# Minibinder variants against a streptococcal integrase domain protein

The target was an integrase catalytic domain-containing protein from Streptococcus.

Target sequence: MLYPRKEKAKKKHASPNFKPAGKSIEERPTSINNRENIGDFEIDTVIQTRAKNECLLTLTDRRSRYQIIRLIPYKSASSVNKSLKTILRDYQINSITADNGTEFSCLAEGFAPDYIYYAHPYSSWERGTNENHNRLIRRWLPKGSKNATQQQVAFIENWINHYPKKLLRYKSPKEFLQTG

Starting binder sequence: SLLNRLISALSEPLSPRMSDVLDRIWEAMAGDPDDEDATEEDEARRQRLLARLQGELGELEEEQRREREARQ

Here is the predicted structure of the unmutated complex.
């Protein structure tokens, strides 16, 4: 069941008046909504401090909860796309779901727009996996902590992907990705 | 930070005691955020365990420091 679309925040400073190439989340197949397959990722950025432009780029597999984390120099479409290009060389990604952040406005330059899905504003249930994984990252990097180093990001990524999860019958995300 | 402490510990050969403490911290940090059945008491128990393990880590870090100094 889909929740009603919330009223867009026309009054806010940032306006979502551009139309990036891709689909609305309403067009996302039921198989992706139900987390049936490996390869359907949610993309997000995590900001640790407002004093620096650096942030973390995350891609999280909806089924396996496997997470890719990269430190990027700016919360910008250019930085996101540069990092995504390198990620796509190493990982099979079948779809990307994103929020309406401007840093995700140019994903179609590196990924097929037929498999890019954009969430509605204020529809947190559409992005639920990222919220849970952001909580895991924050256990190591609480609010107000300094921006992570590359070594710290690699540690957190490894920790997330090797921890056994009840929902995976106590396989880690990495084990689940390998065996399904 | 705890993160930096764990990274530093992993940069040296690990005794069995240190390895055990690090594994247990690793597990205690995780707790499954997707577990909808987790209670406030479950989280409190996790935090108490983590605090105890951080104390054990501190003891082992001090032992390693003393051992390095004794070798010099």
């Amino acid at each position: 069941m889909l929740y009603p679309r919330k009223e867009k925040a026309k009054k806010k400073h940032a306006s979502p008046n551009f139309k990036p190439a891709g689909k609305s989340i309403e067009e996302r197949p039921t198989s992706i909504n139900n987390r049936e397959n490996i390869g359907d990722f949610e993309i997000d950025t995590v900001i640790q401090t407002r004093a620096k432009n650096e942030c973390l780029l995350t891609l999280t597999d909806r089924r396996s909860r496997y997470q890719i984390i990269r430190l990027i120099p700016y919360k910008s479409a250019s930085s996101v796309n540069k990092s995504l290009k390198t990620i796509l060389r190493d990982y099979q990604i079948n779809s990307i779901t994103a929020d309406n952040g401007t840093e995700f406005s140019c994903l179609a330059e590196g990924f097929a727009p037929d498999y890019i899905y954009y969430a509605h504003p204020y529809s947190s249930w559409e992005r639920g996996t990222n919220e849970n994984h952001n909580r895991l990252i924050r256990r190591w990097l609480p609010k107000g902590s300094k921006n992570a180093t590359q070594q710290q990001v690699a540690f957190i990524e490894n920790w997330i992907n090797h921890y056994p999860k009840k929902l995976l019958r106590y396989k880690s995300p990495k084990e689940f990705l390998q065996t399904g | 930070s705890l993160l930096n402490r764990l990274i530093s510990a992993l940069s040296e050969p690990l005794s069995p005691r240190m390895s055990d403490v690090l594994d247990r911290i690793w597990e205690a940090m995780a707790g499954d955020p997707d577990d909808e059945d987790a209670t406030e008491e479950d989280e409190a128990r996790r935090q108490r365990l983590l605090a105890r393990l951080q104390g054990e880590l501190g003891e082992l870090e001090e032992e390693q420091r003393r051992e390095r100094e004794a070798r010099q």

All structures and effects were computed rather than measured, with each effect resting on a structure prediction model's interface score.

## 1. Leu2Asp

With Leu2Asp in the binder's first helix, the candidate ranked far worse than the starting design. Leu2 had rested against the target's Trp140, whereas the aspartate variant could not be placed reliably. A charged carboxylate was probably a poor substitute for a hydrocarbon side chain beside that aromatic ring.

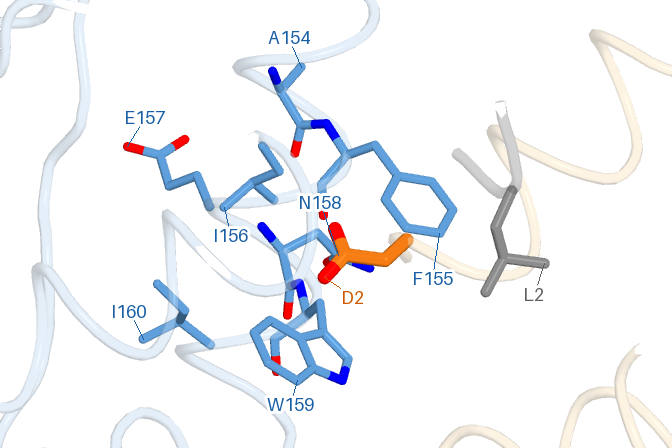
Leu2Asp overlaid on the earlier pose, with the old side chain gray, the new one orange and target residues, including Phe155 and Trp159, blue. Each close-up shows one of several predicted models, with close polar atoms joined by dashes; some don't hold up in repeat predictions, and the text doesn't count them.

## 2. Leu3Met

Leu3Met, also in helix 1, left predicted binding about the same and was not kept. Leu3 had nestled among the target's Trp140, Gln152, Phe155 and Ile156. Methionine retained these partners and reached Leu141, while the binder's Gly31 gained a backbone hydrogen bond to target Tyr163. This largely hydrophobic patch seemed to accept either flexible, nonpolar side chain.

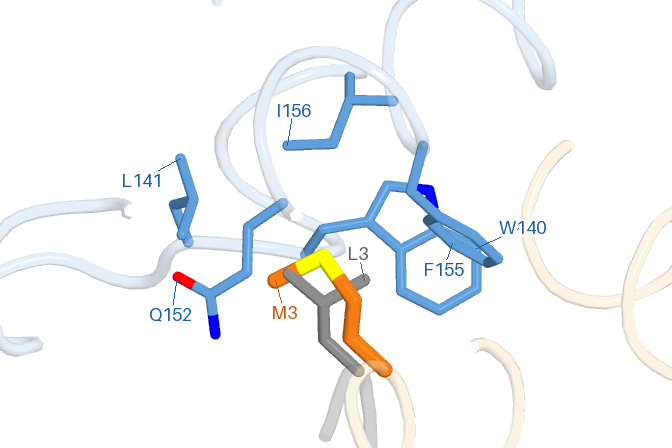
Leu3Met with target residues Trp140, Leu141, Gln152, Phe155 and Ile156.

## 3. Leu3Arg

The Leu3Arg candidate was inferior by the score to the starting design. Leucine's fit against target Trp140, Phe155 and Ile156 gave way to an uncertain binding arrangement. Arginine is long and flexible like methionine, so the likely difficulty was placing its charge in nonpolar surroundings.

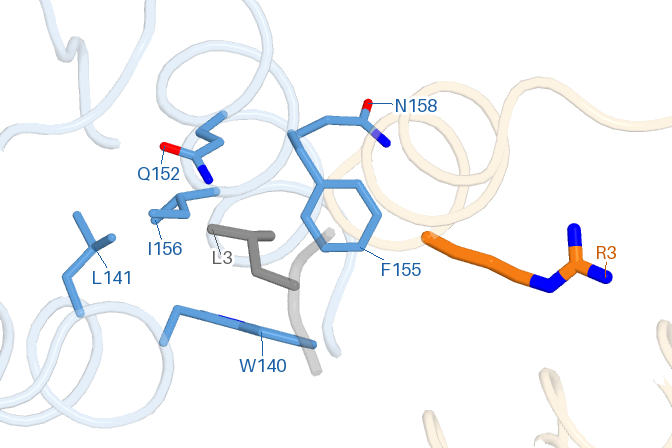
Leu3Arg overlaid on the earlier pose, near target Trp140, Gln152, Phe155 and Ile156.

## 4. Ile7Ala

Predicted binding was far weaker after Ile7Ala. One helical turn beyond Leu3, the binder's Ile7 had covered the target's Gln151, Gln152 and Phe155. No dependable pose emerged with alanine, whose methyl group was presumably too short to cover the same surface.

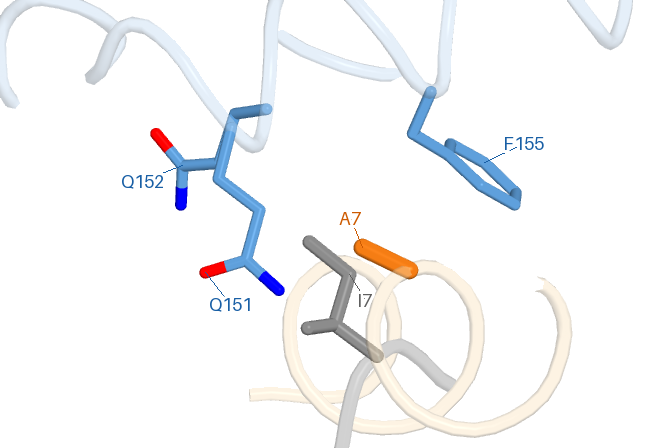
Ile7Ala with target residues Gln151, Gln152 and Phe155.

## 5. Glu27Asp

Glu27Asp, in the binder's second helix, made no appreciable difference to the ranking. Both glutamate and aspartate only grazed the target's Tyr163, so shortening the side chain while keeping its charge apparently disturbed little. The starting design remained the running best.

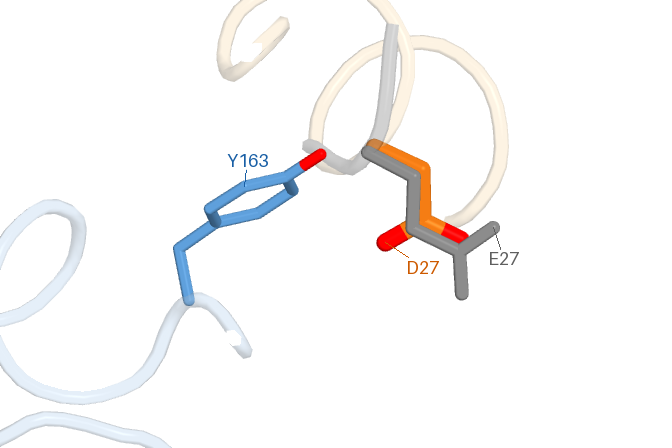
Glu27Asp beside target Tyr163.

## 6. Asp32Asn

The modelled interface improved with Asp32Asn, in the loop after helix 2, and this candidate became the running best. Asp32 had formed a salt bridge with target Lys165 and a hydrogen bond to the backbone of Lys166. The neutral asparagine instead made a backbone hydrogen bond to target Arg139.

Nearby, the binder's Ala30 lost its backbone hydrogen bond to Arg139, Pro33 its packing against target Leu136, and Asp34 its salt bridge with target Arg65. The loop may have settled more favorably, but the contacts alone did not explain the gain.

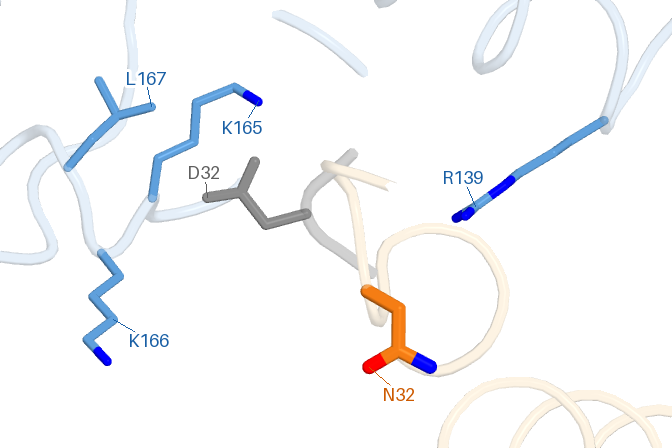
Asp32Asn with target residues Arg139, Lys165, Lys166 and Leu167.

## 7. Arg46Glu

Arg46Glu, in helix 3, ranked far worse than the running best. The binder's Arg46 had lain against the target's Arg139 despite their shared positive charge. Glutamate might have been expected to turn repulsion into attraction, yet the complex could no longer be modelled with confidence. Lost arginine packing or repulsion from the binder's own acidic residues could have contributed, though the cause remained unclear.

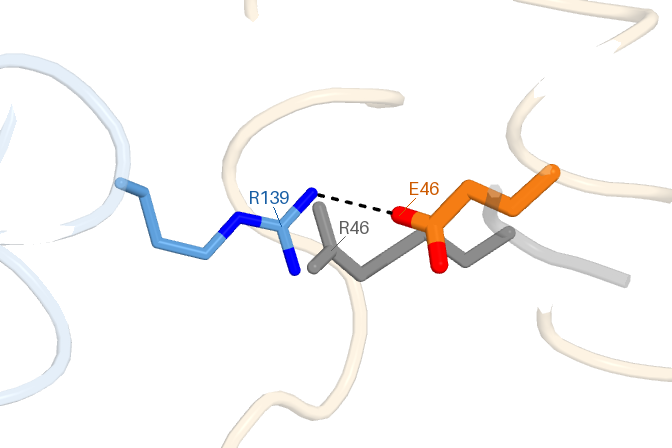
Arg46Glu beside target Arg139.

## 8. Ala30Gly

Ala30Gly, at the end of helix 2, gave far stronger predicted binding and was carried forward with Asp32Asn. Alanine had pressed against the target's Trp159 and Tyr163, while glycine only brushed these residues and Arg139. The binder's Trp26 exchanged its contact with target Phe155 for His162 and Tyr163, and binder Glu27 gained a backbone hydrogen bond to Tyr163. Removing the methyl group may have let the helix end sit more comfortably against this aromatic surface.

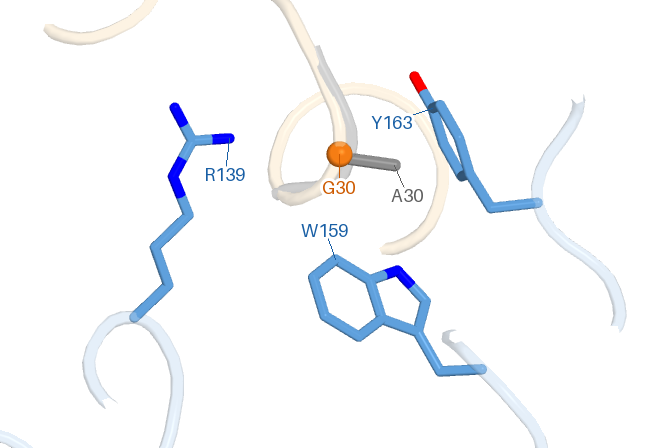
Ala30Gly with target residues Arg139, Trp159 and Tyr163.

## 9. Met29Ile

The modelled interface deteriorated sharply with Met29Ile in helix 2. Methionine had stretched across the target's Arg139, Trp140 and Trp159. Isoleucine kept the tryptophan contacts and the backbone hydrogen bond to Arg139 but no longer packed against that arginine, and binder Trp26 lost target His162.

New contacts from binder Leu10 to target Phe155 and from the Gly30 backbone to Arg139 did not compensate. The shorter, beta-branched side chain probably lacked the reach and flexibility this site needed.

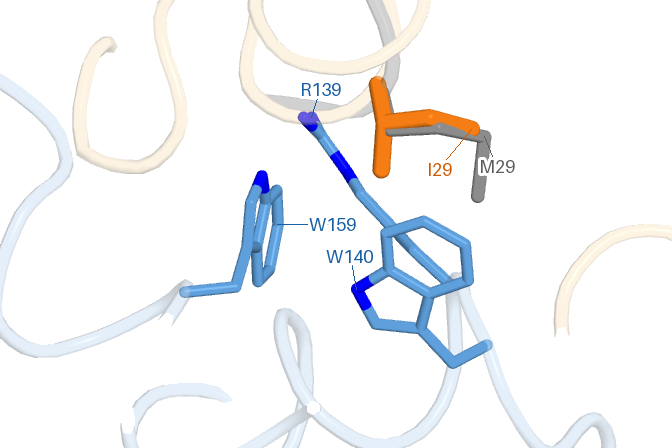
Met29Ile with target residues Arg139, Trp140 and Trp159.

## 10. Met29Arg

By the score, Met29Arg was far inferior to the running best. Methionine's contacts with target Arg139, Trp140 and Trp159 had no reliable counterpart, because the candidate's placement was uncertain. Arginine offered length, but would presumably have brought a positive charge beside Arg139, into a site suited to a nonpolar chain.

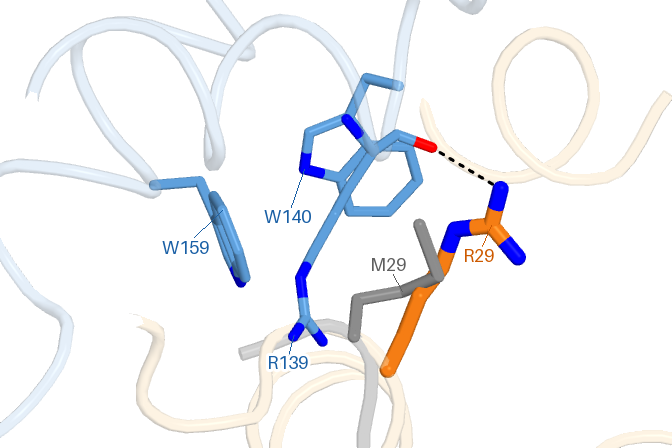
Met29Arg with target residues Arg139, Trp140 and Trp159.

## 11. Gly30Leu

The candidate carrying Gly30Leu ranked far worse. Where glycine had made only glancing contact, leucine leaned on target Trp159 and Tyr163 and formed a backbone hydrogen bond to Arg139. However, the binder's Gly31 lost its backbone hydrogen bonds to Arg139 and Tyr163, and Trp26 returned from target His162 to Phe155. Together with the alanine result, this suggested that bulk at position 30 obstructed the fit of its neighbors.

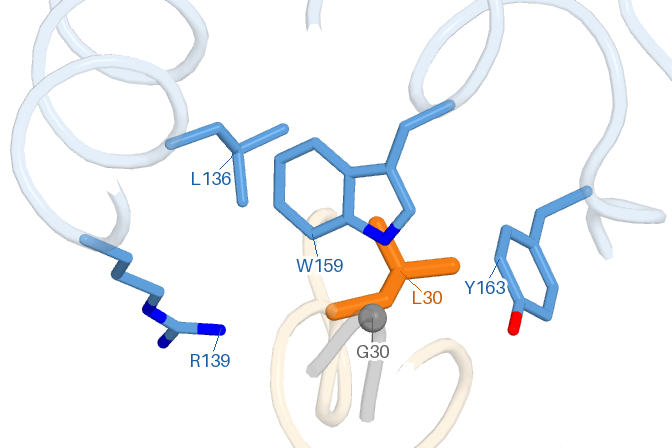
Gly30Leu with target residues Leu136, Arg139, Trp159 and Tyr163.

## 12. Pro33Ala

Pro33Ala, in the binder's loop, was superior by the score and joined Ala30Gly and Asp32Asn in the running best. Proline had sat against the target's Leu136 and Arg139, which alanine scarcely reached. Releasing proline's backbone constraint may have helped the loop, but no new contact accounted for the improvement.

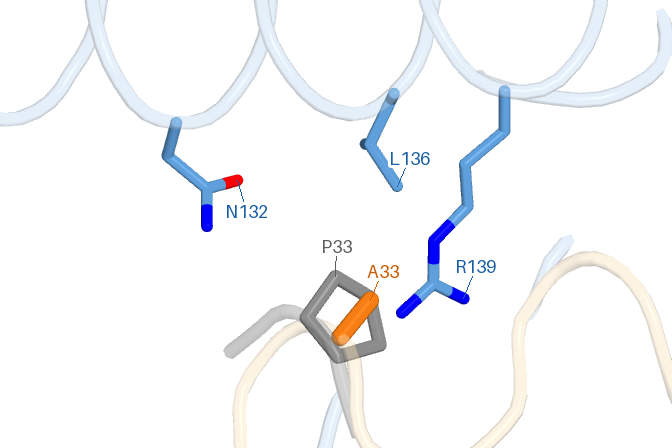
Pro33Ala with target residues Asn132, Leu136 and Arg139.

## 13. Leu3Pro

Leu3Pro made predicted binding far weaker. Leucine had still occupied the patch formed by target Trp140, Gln152, Phe155 and Ile156, and the proline candidate yielded no trustworthy pose. Proline lacks both leucine's reach and a backbone amide hydrogen, so it may have left the patch unfilled and altered the start of helix 1.

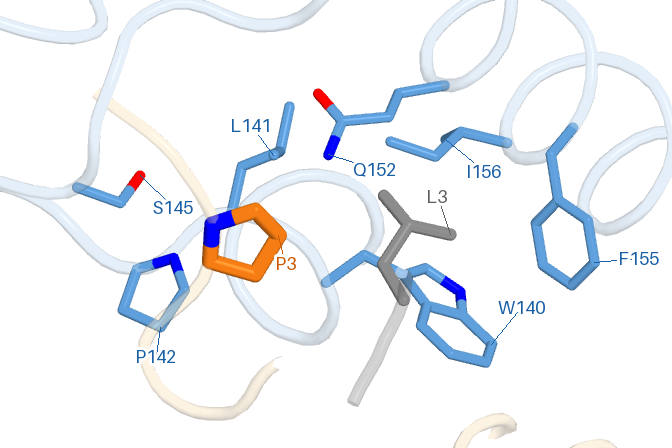
Leu3Pro overlaid on the earlier pose, near target Trp140, Gln152, Phe155 and Ile156.

## 14. Leu3Tyr

With Leu3Tyr, the modelled interface deteriorated greatly. Tyrosine preserved leucine's contacts with target Gln152 and Phe155 but lost Trp140 and Ile156. Along the same binder helix, Asn4 lost its hydrogen bond to Gln152, and Ile7 parted from Gln151 and Gln152, although Ala33 in the loop gained contact with target Leu136. The rigid ring probably fitted poorly and shifted helix 1.

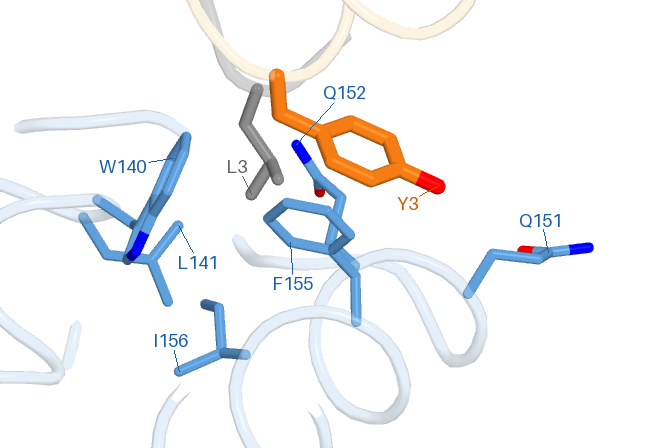
Leu3Tyr among target residues including Trp140, Gln151, Gln152, Phe155 and Ile156.

## 15. Trp26Met

Trp26Met, in helix 2, ranked about level with the running best and was not retained. Methionine kept tryptophan's packing and backbone hydrogen bond with target Trp159, but traded His162 and Tyr163 for Phe155.

Elsewhere, the binder's Leu10 met target Phe155, Ala33 met Leu136, and Gly30 gained a backbone hydrogen bond to Tyr163. Binder Asp35 lost its salt bridge with target Lys166. These changes may have offset one another, and an aromatic ring did not appear essential at position 26.

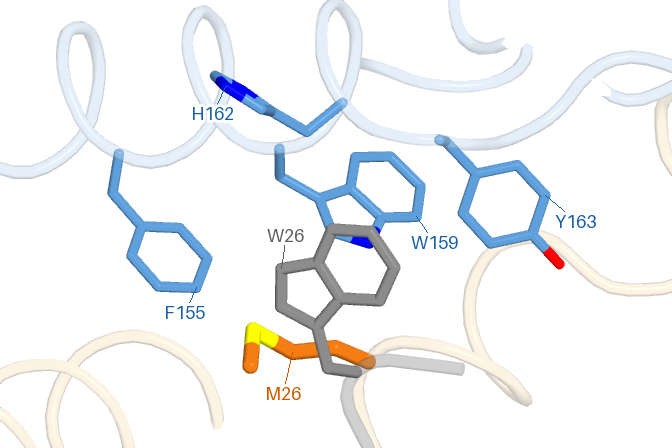
Trp26Met with target residues Phe155, Trp159, His162 and Tyr163.

## 16. Glu43His

Predicted binding was weaker with Glu43His in helix 3. Both residues only skimmed the target's Arg139. Binder Gly30 gained a backbone hydrogen bond to target Tyr163, and Asp35 lost its salt bridge with target Lys166, but both changes had also accompanied the neutral Trp26Met edit. The contacts therefore left the result unexplained, although removing a negative charge near Arg139 may have mattered.

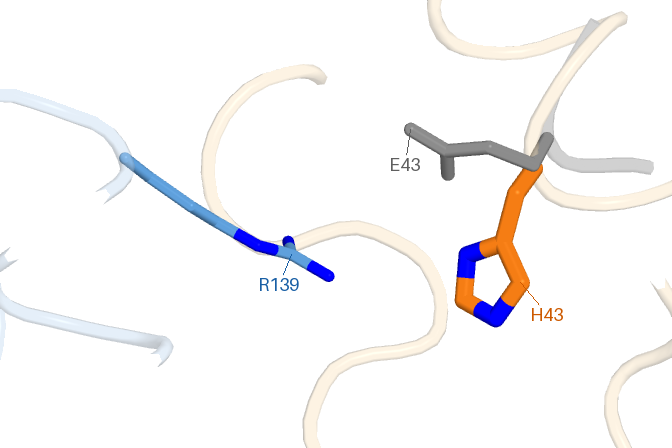
Glu43His beside target Arg139.

## The overall best design

Candidate 12, which combined Ala30Gly, Asp32Asn and Pro33Ala, was the overall best. It ranked far better than the starting design, and its interface was predicted with confidence.

Final binder sequence: SLLNRLISALSEPLSPRMSDVLDRIWEAMGGNADDEDATEEDEARRQRLLARLQGELGELEEEQRREREARQ

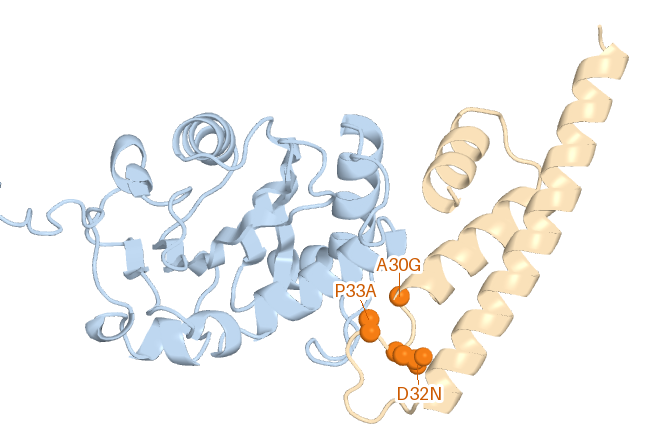
The whole final complex, with the target pale blue, the binder pale orange and the edits Ala30Gly, Asp32Asn and Pro33Ala shown as orange spheres.

## What the predictions favored

The predictions favored nonpolar binder side chains over the target's Trp140, Phe155 and Trp159. Helix 1 supplied Leu2, Leu3, Leu6 and Ile7, with Asn4 hydrogen bonding to target Gln152, although positions 4 and 6 were never varied. Position 3 suited leucine or methionine. In helix 2, position 26 accepted tryptophan or methionine, while position 29 preferred methionine's long, unbranched, uncharged chain.

Around the end of helix 2, the preference was for glycine at 30, asparagine at 32 and alanine at 33. In that arrangement, backbone hydrogen bonds linked binder Glu27, Met29 and Gly31 to target Arg139 or Tyr163, and binder Asp34 and Asp35 engaged target Lys165 and Lys166.

The predictions disfavored aspartate at binder position 2, arginine, proline or tyrosine at 3, alanine at 7, isoleucine or arginine at 29, and bulk at 30. In helix 3, they favored keeping Glu43 over histidine and Arg46 over glutamate, despite that arginine's apparent charge conflict with target Arg139.